Student: The target is an acetyltransferase (GNAT) domain-containing protein from Streptomycetaceae: MVEPSDELASFSVVELASQELAGEALLWAIDTHNRTAHIGISLRPSFRGRGLGADVLDTLCAYAFTVRGLHRLQVDTLADNASMLAAAERVGFVREGTLRSAAWVYGGRVDEVVLGLLAQEWTPRQHLGAGSAGHDAARR

The starting binder is this nanobody: QLQLVESGGGLVQAGGSMRLSCAASRNIPIYVMGWHRQAPGKQRELVAKIGILYSDYADSVKGRFTISRDNTKNTVYLQMNSLKVEDTAVYYCAAHRLNYDVEYWGQGTQVTVSS

Tutor: All structures and binding outcomes here are computed, not measured.

Student: What does Tyr54Trp do? The binder's tyrosine, in CDR2, rests against target Leu21, Glu24 and Arg44.

Tutor: Predicted binding is about the same, so the starting design remains the current lead. Tryptophan loses Arg44 but keeps the other two, suggesting that either ring can cover this patch.

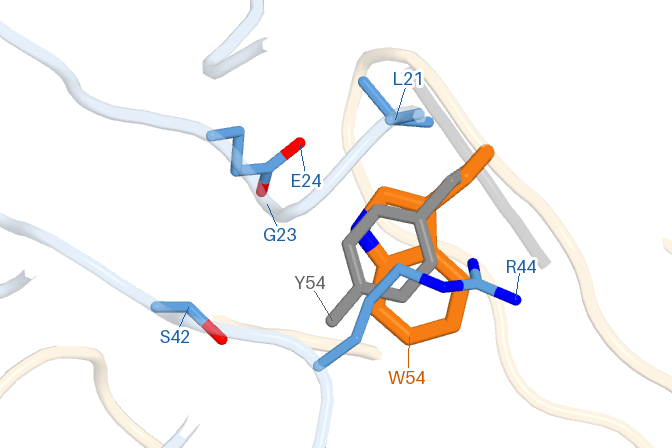
Tyr54Trp near target Leu21, Glu24 and Arg44, with the old side chain gray, the new one orange and the target's residues blue. These views use one predicted model apiece and draw its polar contacts as dashes; the discussion ignores those that don't recur across predictions.

Student: And Gly51Ser + Asp56Asn + Tyr100Pro? Gly51 grazes target Glu24, and Asp56 forms a salt bridge with target Arg44. Tyr100, in CDR3, lies against target Asp76, Thr77 and Leu78 and hydrogen-bonds to Glu112.

Tutor: This variant is predicted to bind much worse, and it has no reliable placement on the target. The lost charge, the lost ring or proline's constrained backbone could each contribute.

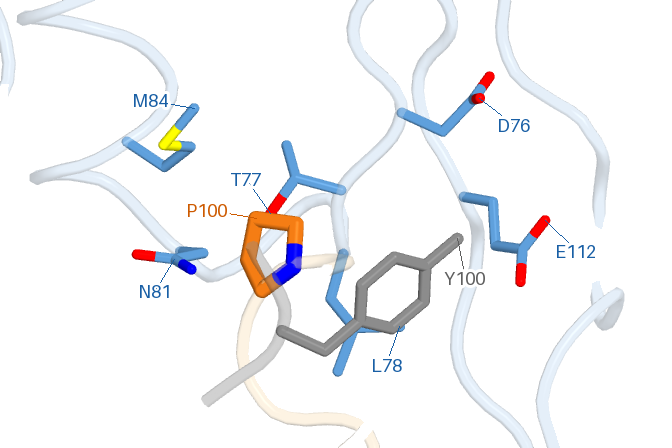
Tyr100Pro, laid onto the earlier design's pose, near target Thr77, Leu78 and Glu112.

Student: What about Tyr104Met? This CDR3 tyrosine only brushes the target's own Trp104.

Tutor: It is expected to help, and the variant becomes the current lead. Methionine has no lasting contact with the target, so the contacts don't explain the gain.

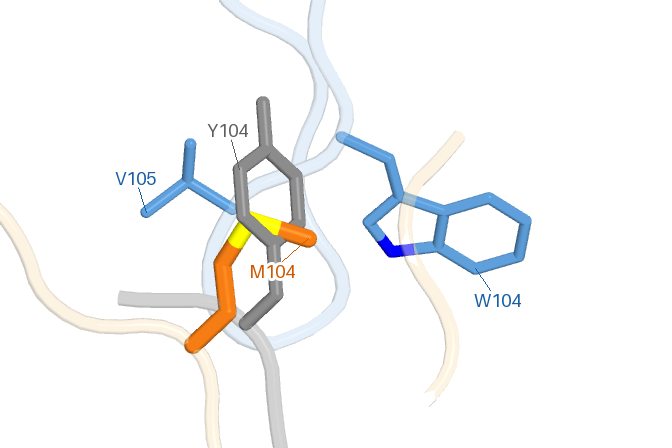
Tyr104Met near target Trp104 and Val105.

Student: How does Ile30Val + Val32Leu + Asn99Gln fare? Ile30 leans on target Trp28, and Val32 skims target Glu24 and Ser42. Asn99's side chain hydrogen-bonds to the target backbone at Ile39, Ile41 and Asp76.

Tutor: It is predicted to bind worse, with an uncertain pose. Glutamine's extra carbon may push the amide out of register with those backbone groups, though the CDR1 replacements could also matter.

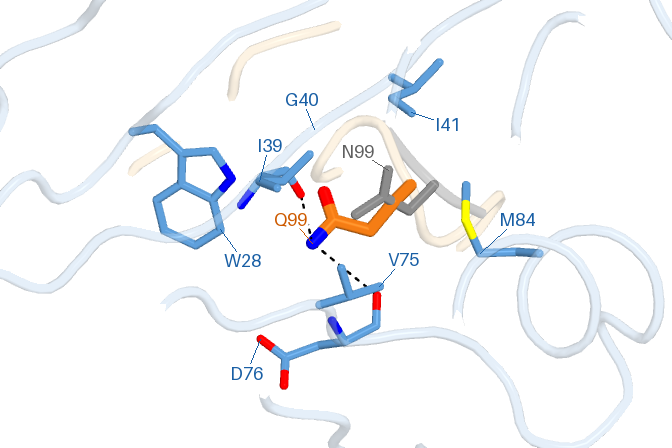
Asn99Gln among target Ile39, Ile41 and Asp76.

Student: And Tyr54Arg? In the current lead, that ring touches target Leu21 and Glu24.

Tutor: That is expected to hurt badly, and no dependable pose emerges. Arginine might pair with target Glu24, but it probably covers the patch less well than a ring and may be repelled by target Arg44.

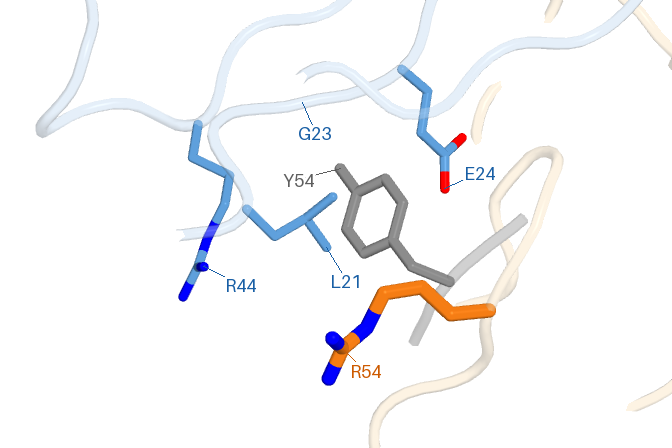
Tyr54Arg near target Leu21, Glu24 and Arg44.

Student: What of Tyr100Ser, where the tyrosine spans target Asp76, Thr77, Leu78 and Glu112?

Tutor: The variant is predicted to bind worse. Its contacts can't be assigned with confidence, but serine is probably too small to make up for the ring's packing.

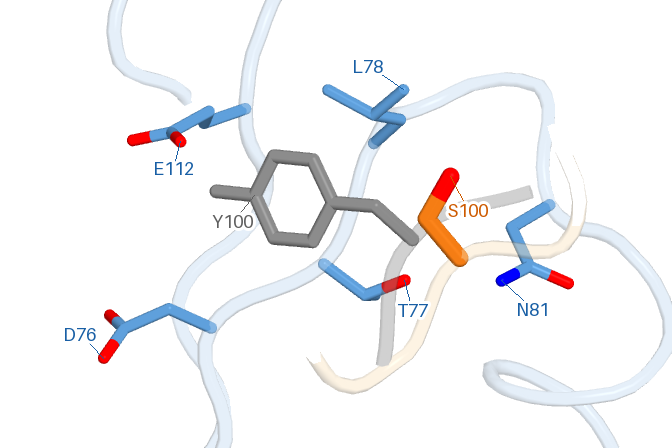
Tyr100Ser beside target Thr77, Leu78 and Glu112.

Student: Take Asn27Glu + Asn99Ala + Tyr100Asp. Asn27 has no steady partner, while Asn99 bonds to the target backbone and Tyr100 covers the target strand around Thr77.

Tutor: Together they are expected to hurt greatly, leaving the pose unresolved. Alanine cannot make asparagine's side-chain hydrogen bonds, and aspartate lacks the ring, so two neighboring anchors may be weakened at once.

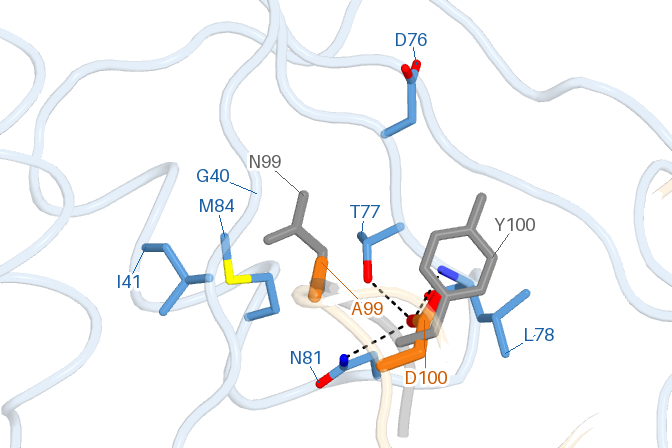
Asn99Ala + Tyr100Asp near target Ile41, Asp76 and Leu78.

Student: And Ile30Met + Asn99Met + Glu103Lys? Ile30 meets target Trp28, Asn99 sits against target Gly40 and Met84, and Glu103 just reaches target Tyr106.

Tutor: This one is predicted to bind much worse, with no trustworthy placement. Losing the amide at binder position 99 is a plausible cause, although its effect isn't isolated.

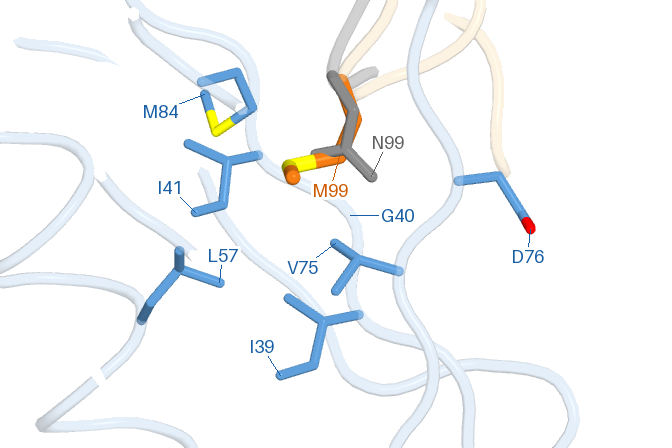
Asn99Met among target Ile39, Ile41, Asp76 and Met84.

Student: What happens with Ile52Leu + Leu98His + Tyr100Glu? Ile52 touches target Leu26 and bonds through its backbone to target Glu24. Leu98 covers target Leu26, Gly40, Ile41 and Ser42, and Tyr100 bonds to target Glu112.

Tutor: The combination is predicted to bind better and becomes the current lead. Leu52 keeps the backbone bond and meets target Leu8. His98 retains leucine's contacts and adds a hydrogen bond to target Glu24. Glu100 hydrogen-bonds to target Thr77, Asn81 and the Leu78 backbone. These polar contacts may offset the lost tyrosine, but no single replacement can take the credit.

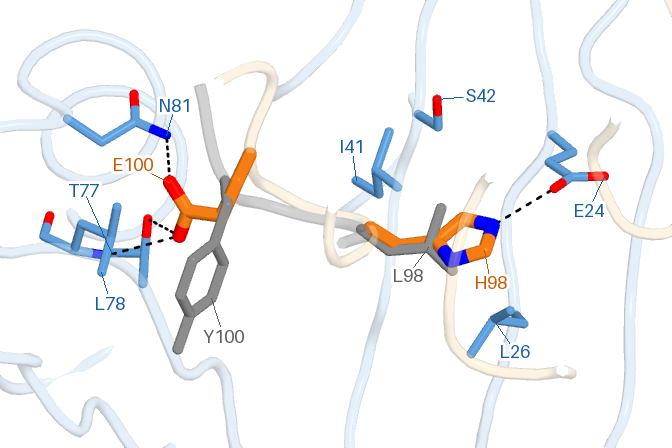
Leu98His + Tyr100Glu with target Glu24, Leu26, Thr77 and Asn81.

Student: How about Asp56Gln, at the salt bridge to target Arg44?

Tutor: It is expected to hurt. Neutral glutamine hardly reaches the arginine, and binder Tyr54 loses touch with it too. The charge pair likely helps hold CDR2 in place.

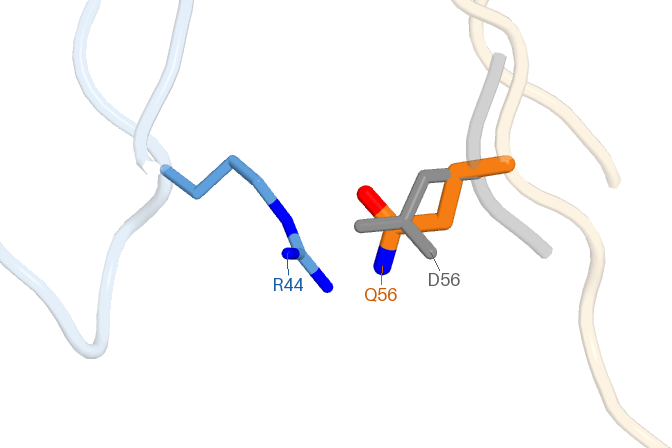
Asp56Gln beside target Arg44.

Student: And Pro29Ile + His98Phe + Glu100Tyr? Pro29 grazes target Leu8 and Leu26, His98 bonds to target Glu24, and Glu100 to target Thr77, Leu78 and Asn81.

Tutor: These are expected to help, and all three enter the current lead. Ile29 settles against target Leu8. Phe98 covers the same residues as histidine without the hydrogen bond, and Tyr100 regains its bond to target Glu112. Better nonpolar packing may be the reason, though the contributions can't be separated.

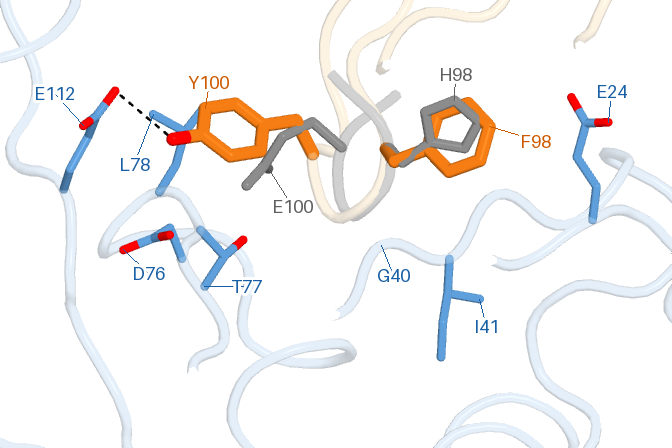
His98Phe + Glu100Tyr with target Glu24, Ile41, Leu78 and Glu112.

Student: What about Tyr54Trp + Ser55Thr + Met104Tyr? Tyr54 contacts target Leu21, Glu24 and Arg44, while the other two have no regular partner.

Tutor: The variant is predicted to bind worse. Trp54 loses target Arg44 but hydrogen-bonds to Glu24, and binder Tyr104 meets target Val105. The new contacts don't explain the decline, but undoing the helpful Tyr104Met may.

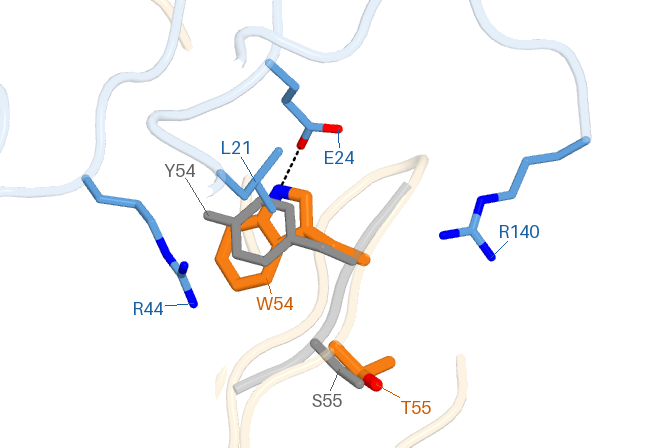
Tyr54Trp + Ser55Thr near target Leu21, Glu24 and Arg44.

Student: And Ser55Thr alone, where serine makes no persistent target contact?

Tutor: Predicted binding hardly changes, and the current lead stays. Threonine finds no partner either, so its extra methyl group probably has little to affect.

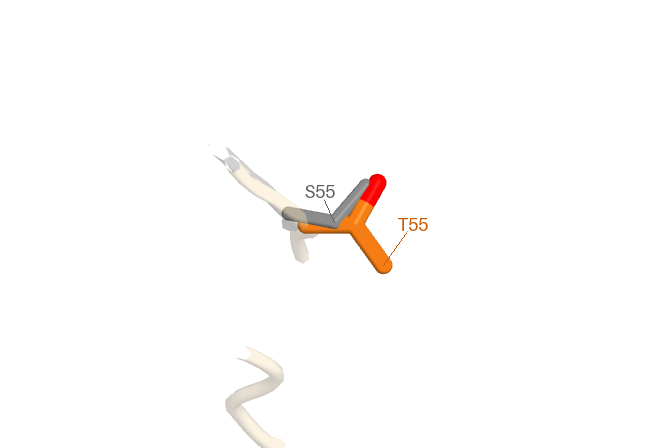
Ser55Thr, with no target residue close enough to draw.

Student: What does Gly51Arg do, given glycine's faint contact with target Glu24?

Tutor: It is expected to hurt. Arginine forms a salt bridge with that glutamate but comes close to the target's positive Arg44, and binder Tyr54 loses its contact with the glutamate. Repulsion and crowding may outweigh the new bridge.

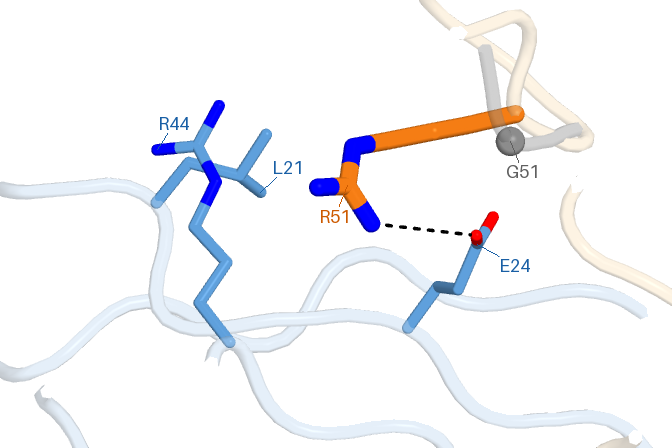
Gly51Arg near target Leu21, Glu24 and Arg44.

Student: Take His96Ala + Tyr100Phe + Asp101Gly. His96 brushes target Arg48, Tyr100 bonds to target Glu112, and Asp101 touches target Asn81 near the like-charged Asp80.

Tutor: Binding is predicted to stay about level, so none is kept. Ala96 has no steady contact, Phe100 lies against target Thr77, Leu78 and Glu112, and Gly101 only skims target Asn81. Relief from repulsion may balance the lost contacts.

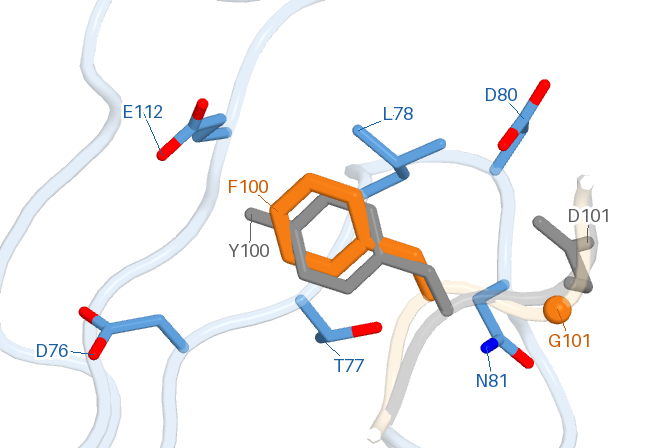
Tyr100Phe + Asp101Gly near target Leu78, Asp80, Asn81 and Glu112.

Student: And Tyr100Phe by itself, removing the hydroxyl that bonds to target Glu112?

Tutor: It is expected to make little difference, and the current lead keeps tyrosine. Phenylalanine still covers target Thr77, Leu78 and Glu112, which suggests the ring matters more than its hydroxyl.

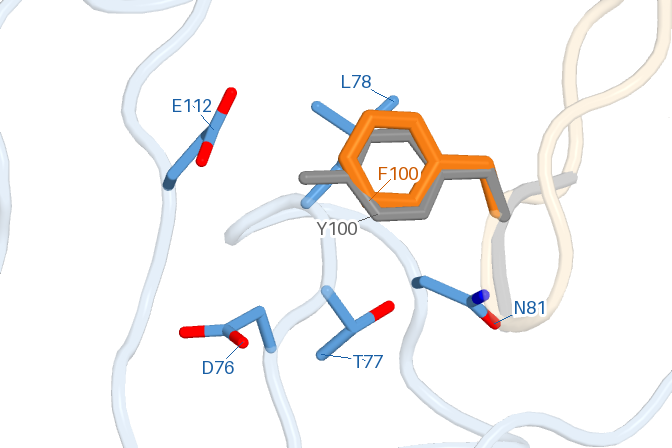
Tyr100Phe beside target Thr77, Leu78 and Glu112.

Student: How does Ile30Phe + Tyr100Asp + Glu103Lys fare? Ile30 touches target Trp28, Tyr100 rests on target Thr77 and Leu78, and Glu103's backbone now bonds to target Tyr106.

Tutor: It is predicted to bind much worse. Phe30 still meets the tryptophan, and Asp100 hydrogen-bonds much as Glu100 does, but the bonds to target Glu112 and Tyr106 disappear. Those losses, the shorter side chain at binder position 100 or extra bulk at 30 could be responsible.

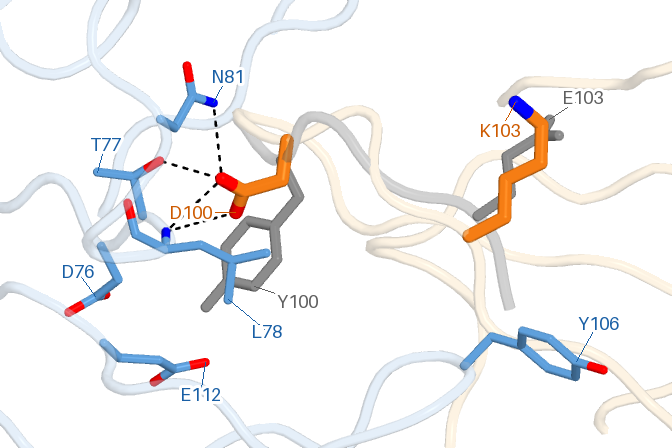
Tyr100Asp + Glu103Lys with target Thr77, Asn81, Tyr106 and Glu112.

Student: And Tyr54Trp + His96Phe + Phe98Tyr? Tyr54 meets target Leu21, Glu24 and Arg44, His96 grazes target Arg48, and Phe98 covers target Glu24, Leu26 and Gly40 through Ser42.

Tutor: These are expected to hurt severely. Trp54 and Tyr98 both hydrogen-bond to target Glu24, but Trp54 loses target Leu21 and Arg44, and Phe96 has no stable partner. The new bonds may not repay the lost packing or the cost of burying a hydroxyl.

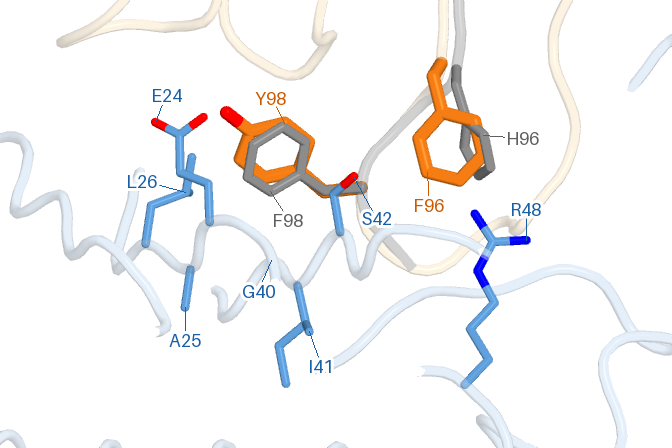
His96Phe + Phe98Tyr near target Glu24, Leu26, Ser42 and Arg48.

Student: Which design is best overall?

Tutor: The one carrying Pro29Ile + Ile52Leu + Leu98Phe + Tyr104Met relative to the start. It is predicted to bind much better than the starting design, with moderate confidence in the modelled interface.

Its sequence is: QLQLVESGGGLVQAGGSMRLSCAASRNIIIYVMGWHRQAPGKQRELVAKIGLLYSDYADSVKGRFTISRDNTKNTVYLQMNSLKVEDTAVYYCAAHRFNYDVEMWGQGTQVTVSS

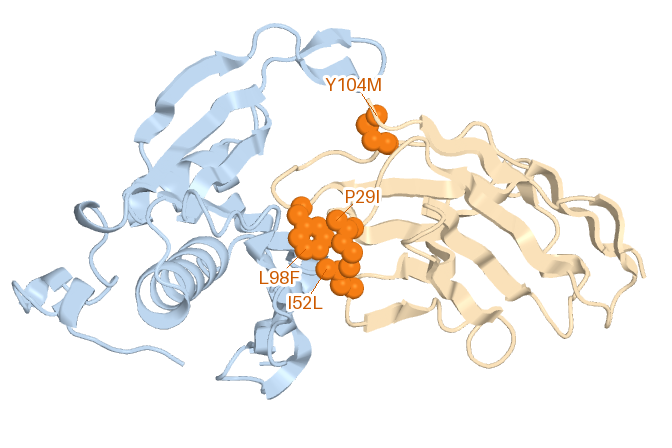
The final complex, with the target pale blue, the binder pale orange and side chains that differ from the start as orange spheres.

Student: So what does this target want from a binder?

Tutor: The predictions favor a CDR3 fitted closely against the target's strands. That means phenylalanine at binder position 98 over target Leu26 and Gly40 through Ser42, asparagine at 99 bonding to the target backbone, and tyrosine or phenylalanine at 100 over target Thr77 and Leu78. Histidine at 98 and glutamate at 100 also serve in one combination.

In CDR2, they favor backbone bonds from Leu52 and Leu53 to target Glu24, an aromatic ring at 54, and a negative Asp56 facing target Arg44. In CDR1, isoleucines at 29 and 30 supply nonpolar contact with target Leu8 and Trp28. The evidence at binder positions 29, 30, 52, 98 and 99 comes only from combined replacements, whereas Met104 is favored on its own, for no evident reason.

The predictions argue against arginine at binder position 51 or 54, a neutral residue at 56, or a short side chain at 100, and every variant that replaces Asn99 is expected to bind worse.